# Designing a minibinder along a strand edge and a helix

The surface this binder covers, on a DUF3805 domain-containing protein from Bacillota, has an exposed strand edge running from T43 to E48. On one side lies a patch formed by K5, L6, P7 and Y22. On the other, a helix bearing V58, N61, A62 and R65 leads into a loop around M69. The 92-residue binder pairs its second strand with that edge and lays its helices and loops over the target's helix and loop.

Target sequence: MKTYKLPCDWQISIPDNWQGEYDKDDGQCVFYPDNSDLTIRITPFHAERDGVPAPIEVMENAYIRTIPMSAKLRDAHLLNPDGFTVRMYEGTLLEEGKRVYVIYIGYYSAGELLSINVYGTNKTECEQALNIIKTVKMRCFENEKGDRGETI

Starting binder: KKKVKKKEINWEDFRYIGADGKYKDMPTDEILAELKYLLKVYKKLAKEDKEEKEDYEEHVKFIKAMIKAVKNLVKFDDWTLYQYYWEDDDDN

Predicted structure:
């Protein structure tokens, strides 16, 4: 496992044999294994007014707006980032004639939203990727110094 | 070395885009009309299908939450939305 810094106060630990890249056009961190179409995309957002963080209801409503109407709510209590609400949905997309499974994960609090999407044509691989999503957490000062997490 | 930067993004661009790709360019009032139609459909299914009733009722709750989120555009306009991103330091 390698620890990666996101362009925010979050970090994630990725298997050593996975690739990580930054999609500058979309502002997304992208992680994927070598031998699969499984992909994790992470996008961090912030909302405020005059330095005051937006209420958590605003961030919750913003997250819900990114979720397809066909998606189904999932139990997310196994994803438990301290101090944040987690909400998880699942669904499918049709992409170039293929059925793609998607797990939509949102971590949010006042003024902050971390949007995490897991994509893949193999549902079992998408489910197993949740073990990687469990490693998502806020960076602390000691972890940044001691771990020296990588930047993609 | 990389620096974190914030880029302001328009709340209208942070709109619902994942309804199977079908609604990505659809105007907001058309999205609301489709959501209200789907709400009627799933409420009817929840009444007619005892085996799947709980699943349909959960989907009704999701559609209601989505309708509320789409309608709340004015509240979003009170807040500035930013996306965090990496910026390369090209100096030296």
């Amino acid at each position: 496992m390698k620890t990666y810094k996101l362009p925010c106060d979050w970090q994630i630990s990725i298997p050593d044999n996975w690739q990580g890249e930054y999609d500058k056009d979309d502002g997304q961190c992208v992680f994927y294994p070598d031998n699969s179409d499984l992909t994790i995309r992470i996008t961090p957002f912030h909302a405020e007014r005059d330095g005051v963080p937006a209420p958590i209801e605003v961030m919750e409503n913003a997250y819900i707006r990114t979720i397809p109407m066909s998606a189904k709510l999932r139990d997310a209590h196994l994803l438990n980032p301290d101090g944040f609400t987690v909400r998880m949905y699942e669904g499918t997309l049709l992409e170039e004639g293929k059925r793609v499974y998607v797990i939509y994960i949102g971590y949010y609090s006042a003024g902050e939203l971390l949007s995490i999407n897991v994509y893949g044509t193999n549902k079992t691989e998408c489910e197993q990727a949740l073990n990687i999503i469990k490693t998502v957490k806020m960076r602390c000062f000691e972890n940044e110094k001691g771990d020296r997490g990588e930047t993609i | 070395k990389k620096k974190v930067k914030k880029k302001e993004i328009n709340w209208e661009d942070f709109r619902y885009i994942g309804a199977d790709g079908k609604y990505k360019d659809m105007p907001t009032d058309e999205i609301l009309a489709e959501l209200k139609y789907l709400l009627k459909v799933y409420k009817k299914l929840a009444k007619e299908d005892k085996e799947e009733k709980e699943d349909y009722e959960e989907h009704v709750k999701f559609i209601k939450a989505m309708i509320k989120a789409v309608k709340n555009l004015v509240k979003f306009d009170d807040w500035t939305l930013y996306q965090y991103y990496w910026e390369d330091d090209d100096d030296n």

All structures and binding outcomes here are computed, and none has been checked by experiment. Each step makes one or two replacements in the parent sequence, meaning the best binder so far.

## The binder's second strand and long loop

Step 1 combines K75Y and W86Y. For binding to the target, the pair is predicted to be strongly detrimental. In the parent, binder W86 lies against the target's K5, L6, P7, Y22 and T151, while binder K75 has no lasting contact. The variant cannot be placed reliably, so its contacts cannot tell us which replacement is responsible.

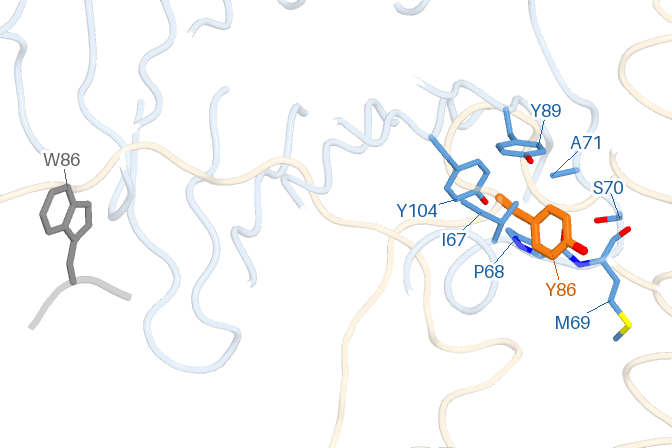
W86Y overlaid on the parent's pose near target P68, M69 and Y89, with the old side chain gray, the new one orange and target residues blue. Each close-up shows one of several predicted models, with close polar atoms joined by dashes; the text counts only contacts that most of the models share.

Step 2 brings in Y16W and E58I. Applied to the parent sequence, they disfavor predicted binding. Binder Y16, in the long loop, rests on target R65, I67 and P68 and shares a backbone hydrogen bond with R65. Binder E58 only grazes target L73. A bulkier ring or the loss of a surface charge could matter, but the variant's position is too uncertain to say.

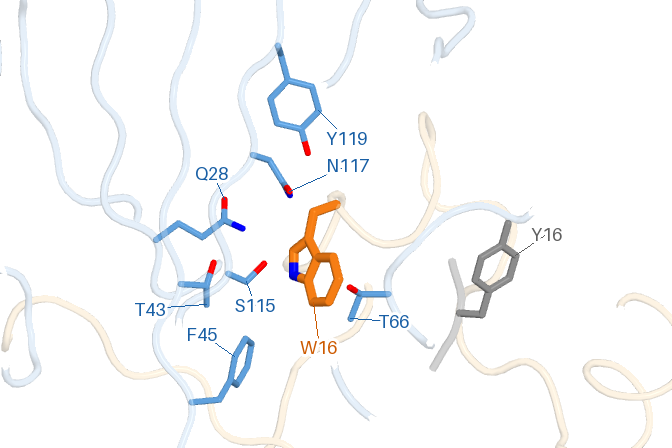
Y16W overlaid on the parent's pose, with target T43, F45 and T66.

Step 3 pairs K75L with Y84W. In this variant, modelled recognition of the target is far poorer. Binder Y84 normally sits among target P7, C8, P44, F45 and H46 and hydrogen-bonds to E112. Tryptophan is larger and lacks the hydroxyl, which may spoil that fit, though no dependable pose emerges and K75L could share the blame.

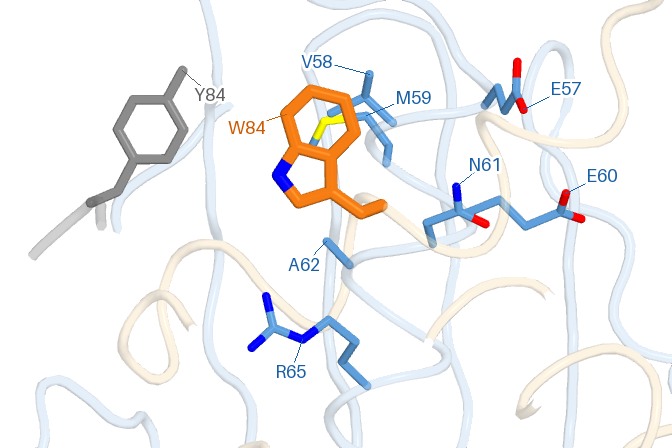
Y84W overlaid on the parent's pose, with target V58, N61, A62 and R65.

Step 4 joins Y16Q and W86Y. The variant's predicted affinity, set against the parent sequence, comes out behind. Binder Q16 keeps the backbone bond to target R65, but its side chain leaves R65, I67 and P68 for T66. Binder Y86 still touches target P7, Y22 and T151, and trades close packing against K5 and L6 for a hydrogen bond to the K5 backbone. Contacts with target P53, P68 and S70 slip elsewhere too.

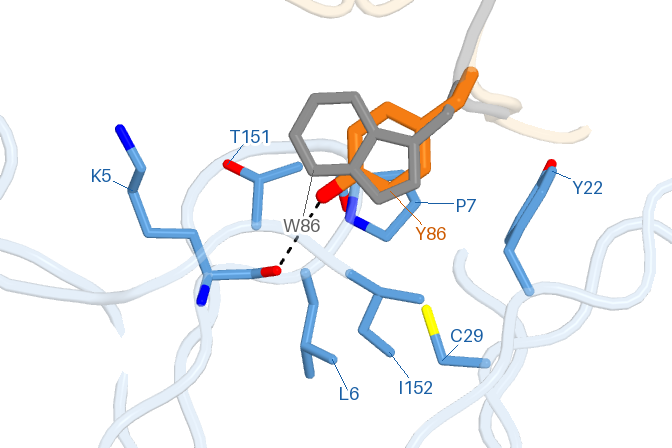
W86Y in the Y16Q, W86Y variant, with target K5, L6, P7 and Y22.

Step 5 makes W86Y alone. For binding to the target, it is predicted to be detrimental. The tyrosine hydrogen-bonds to the backbone of target K5 and L6 but no longer nestles against them, and the distant salt bridge from binder D55 to target K72 disappears. Polar bonds apparently do not repay the loss of tryptophan's broad face. The drop is milder than in step 1, suggesting that K75Y adds harm of its own there.

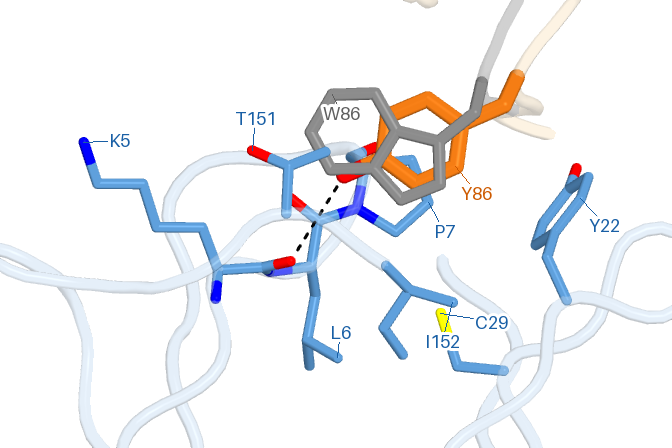
W86Y as a single replacement, with target K5, L6, P7, Y22 and T151.

## The strand beside the target's Y22 and D26

Step 6 is Q83R. Applied to the parent sequence, it strongly disfavors predicted binding. Binder Q83 lies over target T43 and F45 and hydrogen-bonds to the backbone of D26 and G27. A positive charge might look attractive near aspartate, but the existing bonds go to main-chain atoms and probably depend on glutamine's length and shape. The arginine variant finds no convincing placement.

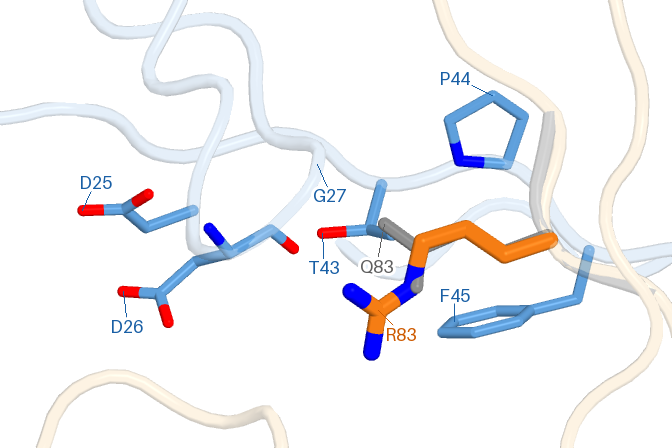
Q83R with target D26, G27, T43 and F45.

Step 7 tries W86R. Predicted recognition of the target is much poorer, and the variant has no well-defined binding mode. A flexible, charged chain is likely a poor substitute for the flat tryptophan ring against target L6, P7 and Y22.

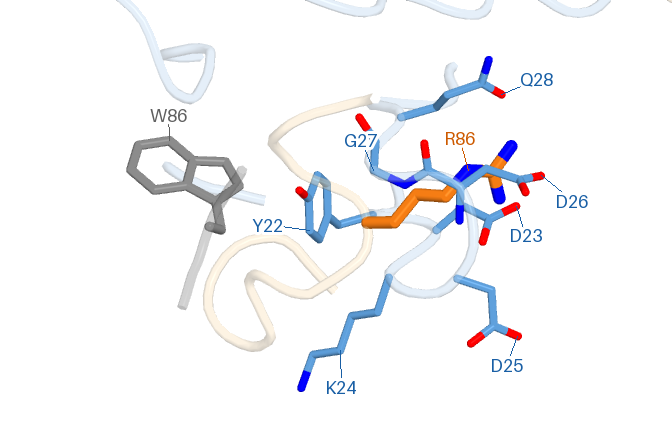
W86R overlaid on the parent's pose, with target Y22, D23 and K24.

Step 8 tries W86F. Its computed affinity falls far behind that of the parent sequence, again without a trustworthy pose, so aromatic character alone is not enough. One reading fits tyrosine, arginine and phenylalanine together: the patch prefers tryptophan's large ring, and tyrosine partly makes up for a smaller one through its hydroxyl.

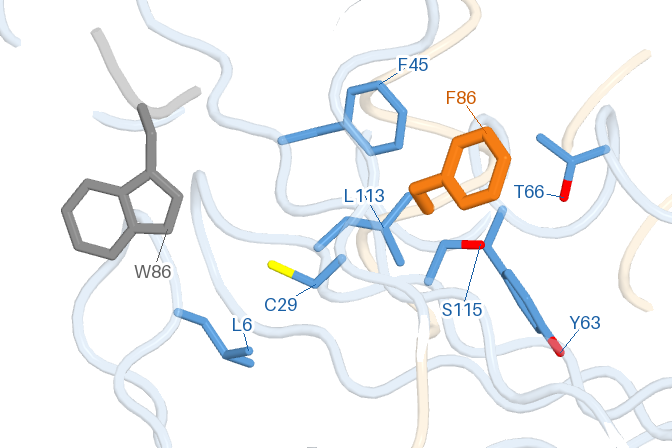
W86F overlaid on the parent's pose, with target L6, C29 and F45.

## Where helix meets helix

Step 9 makes F76D in the binder's second helix. For binding to the target, it is predicted to be highly beneficial. The phenylalanine leans on target V58, N61 and R65. Aspartate keeps the V58 contact while adding a hydrogen bond to N61 and a salt bridge with R65. Binder R15 also comes to touch R65, and the backbone of binder A69 hydrogen-bonds to it. This face of the target helix is largely polar, which plausibly explains why a carboxylate suits it better than a nonpolar ring. The F76D variant becomes the parent sequence.

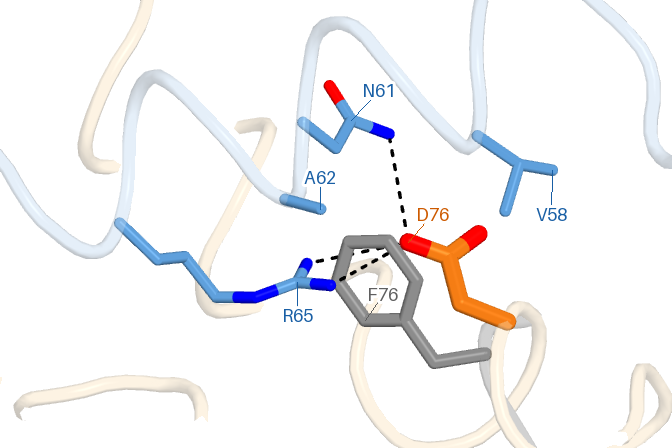
F76D with target V58, N61, A62 and R65.

## Side chains around the target's F45

Step 10 is Y84F. Applied to the new parent sequence, it disfavors predicted binding. The ring stays against target C8, P44 and H46, and the backbone bond to P44 holds, but the hydrogen bond to E112 and the contact with F45 are gone. Binder Y85 newly touches target Y22. Since only a hydroxyl is removed, that group seems to matter, perhaps by holding the ring in place.

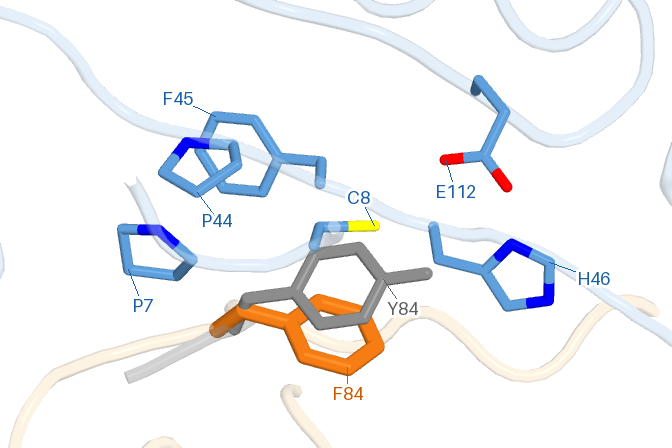
Y84F with target P44, F45, H46 and E112.

Step 11 makes F14L. In this variant, modelled recognition of the target is essentially intact. Leucine reaches target F45, A62 and T66 as phenylalanine does, missing only L113, and binder K2 picks up a contact with target I152. A smaller hydrophobic side chain appears sufficient here. With no clear gain, the parent keeps F14.

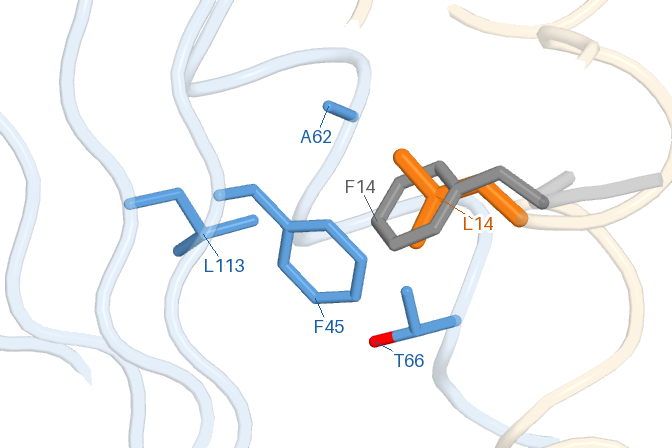
F14L with target F45, A62, T66 and L113.

Step 12 tests Y84R. Its predicted affinity comes out far behind that of the parent sequence. Arginine could in principle pair with target E112, but it gives up the ring that fits among C8, P44, F45 and H46, and the variant cannot be positioned with confidence. An opposite charge seems no substitute for shape.

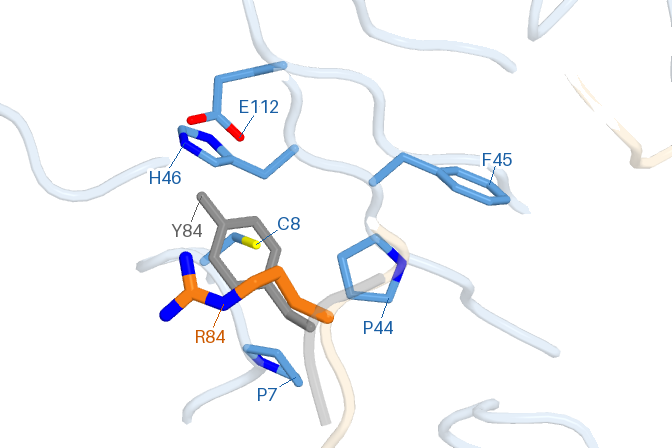
Y84R with target C8, F45, H46 and E112.

## The binder's loops and the adjoining strand

Step 13 combines Y16R and W79K. For binding to the target, the pair is predicted to be severely detrimental. Binder Y16 only brushes target R65 in this parent, whereas binder W79 spreads over target E48, R49, P53, A54, P55 and V58. Both replacements put a positive charge near a target arginine, and W79K also removes a ring from a largely nonpolar shelf. No reliable pose remains, and the two effects cannot be separated.

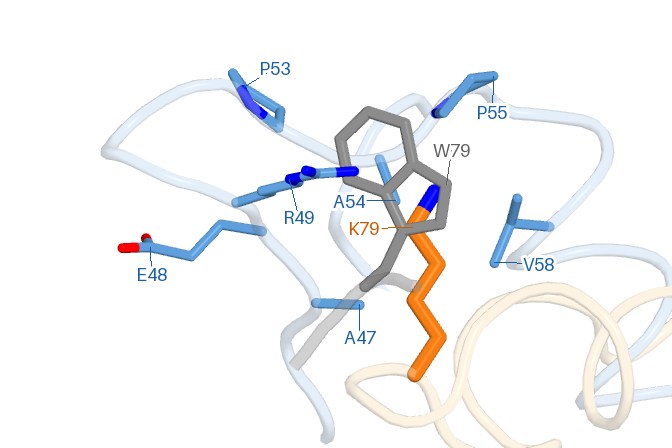
W79K overlaid on the parent's pose, with target R49, P53, P55 and V58.

Step 14 combines A19N and W79Y. Applied to the parent sequence, they strongly favor predicted binding. Binder A19 makes only glancing contact with target T66, while asparagine hydrogen-bonds to the backbone of I67 and M69 and rests against P68. Binder Y79 keeps the tryptophan's partners except target P53.

Around them, binder Y16, I17 and E58 settle against target R65, T66 and K72 respectively, while binder W11 leaves target A47 and V58, and binder R15 draws back from R65. The asparagine's new bonds are a plausible source of the gain, but neither replacement is tested alone. Both join the parent sequence.

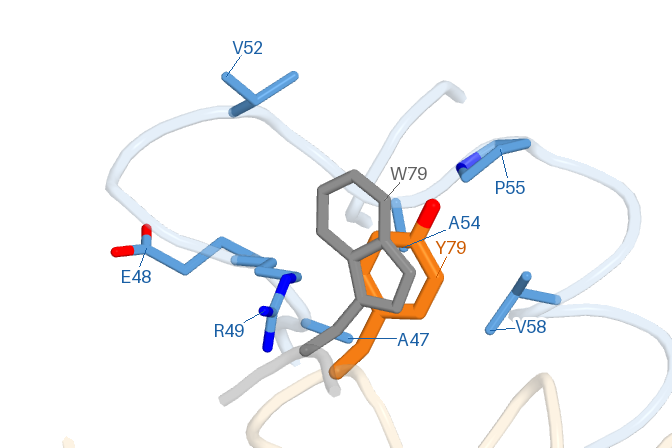
W79Y with target E48, R49, A54, P55 and V58.

Step 15 makes Y84Q. In this variant, predicted recognition of the target is far poorer. Glutamine retains the backbone bond to target P44 and touches C8 and H46, but loses P7, F45 and E112, including the E112 hydrogen bond. The binder's long loop also rearranges, gaining some contacts and shedding others. Together with Y84F and Y84R, this suggests that the site needs both ring and hydroxyl.

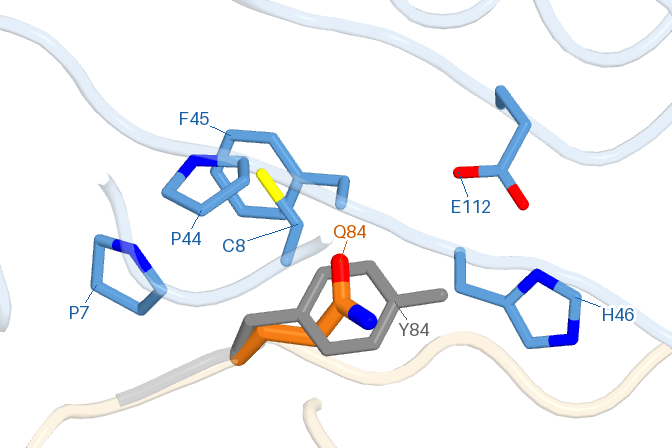
Y84Q with target P7, F45, H46 and E112.

## The whole interface

The best design is the one from step 14, carrying A19N, F76D and W79Y. It has a confidently modelled interface and is predicted to bind far better than the starting binder.

Final binder: KKKVKKKEINWEDFRYIGNDGKYKDMPTDEILAELKYLLKVYKKLAKEDKEEKEDYEEHVKFIKAMIKAVKNLVKDDDYTLYQYYWEDDDDN

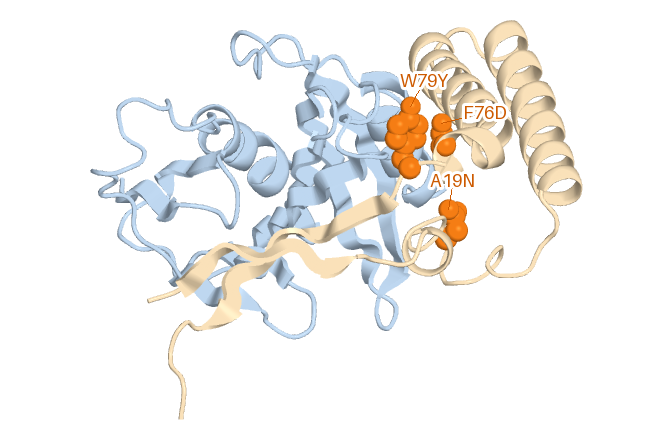
The final complex, with the target pale blue, the binder pale orange and the side chains that differ from the start shown as orange spheres.

The predictions favor a binder strand that pairs with the target's P44 to E48 edge and carries closely matched side chains. Binder position 83 suits glutamine, which reaches the target's D26 and G27 backbone. Position 84 suits tyrosine, with its ring by target F45 and its hydroxyl at E112. Position 86 suits tryptophan, spread across the target's P7 patch.

Along the target's helix and loop, the predictions favor aspartate at binder position 76, facing N61 and R65. They also favor the combination of asparagine at 19, bonding to the target's loop backbone, and tyrosine at 79, over target P55 and V58. Binder position 14 accepts either phenylalanine or leucine. Binder F62 and M66 cover target I64 and M69, though neither is varied here.

The changes to avoid, by these predictions, are arginine at binder positions 83, 84 or 86, a smaller ring at 86, and loss of either the ring or the hydroxyl at 84. Large hydrophobic residues at 75 and positive charges at 16 and 79 also deserve caution, although that evidence comes only from paired replacements.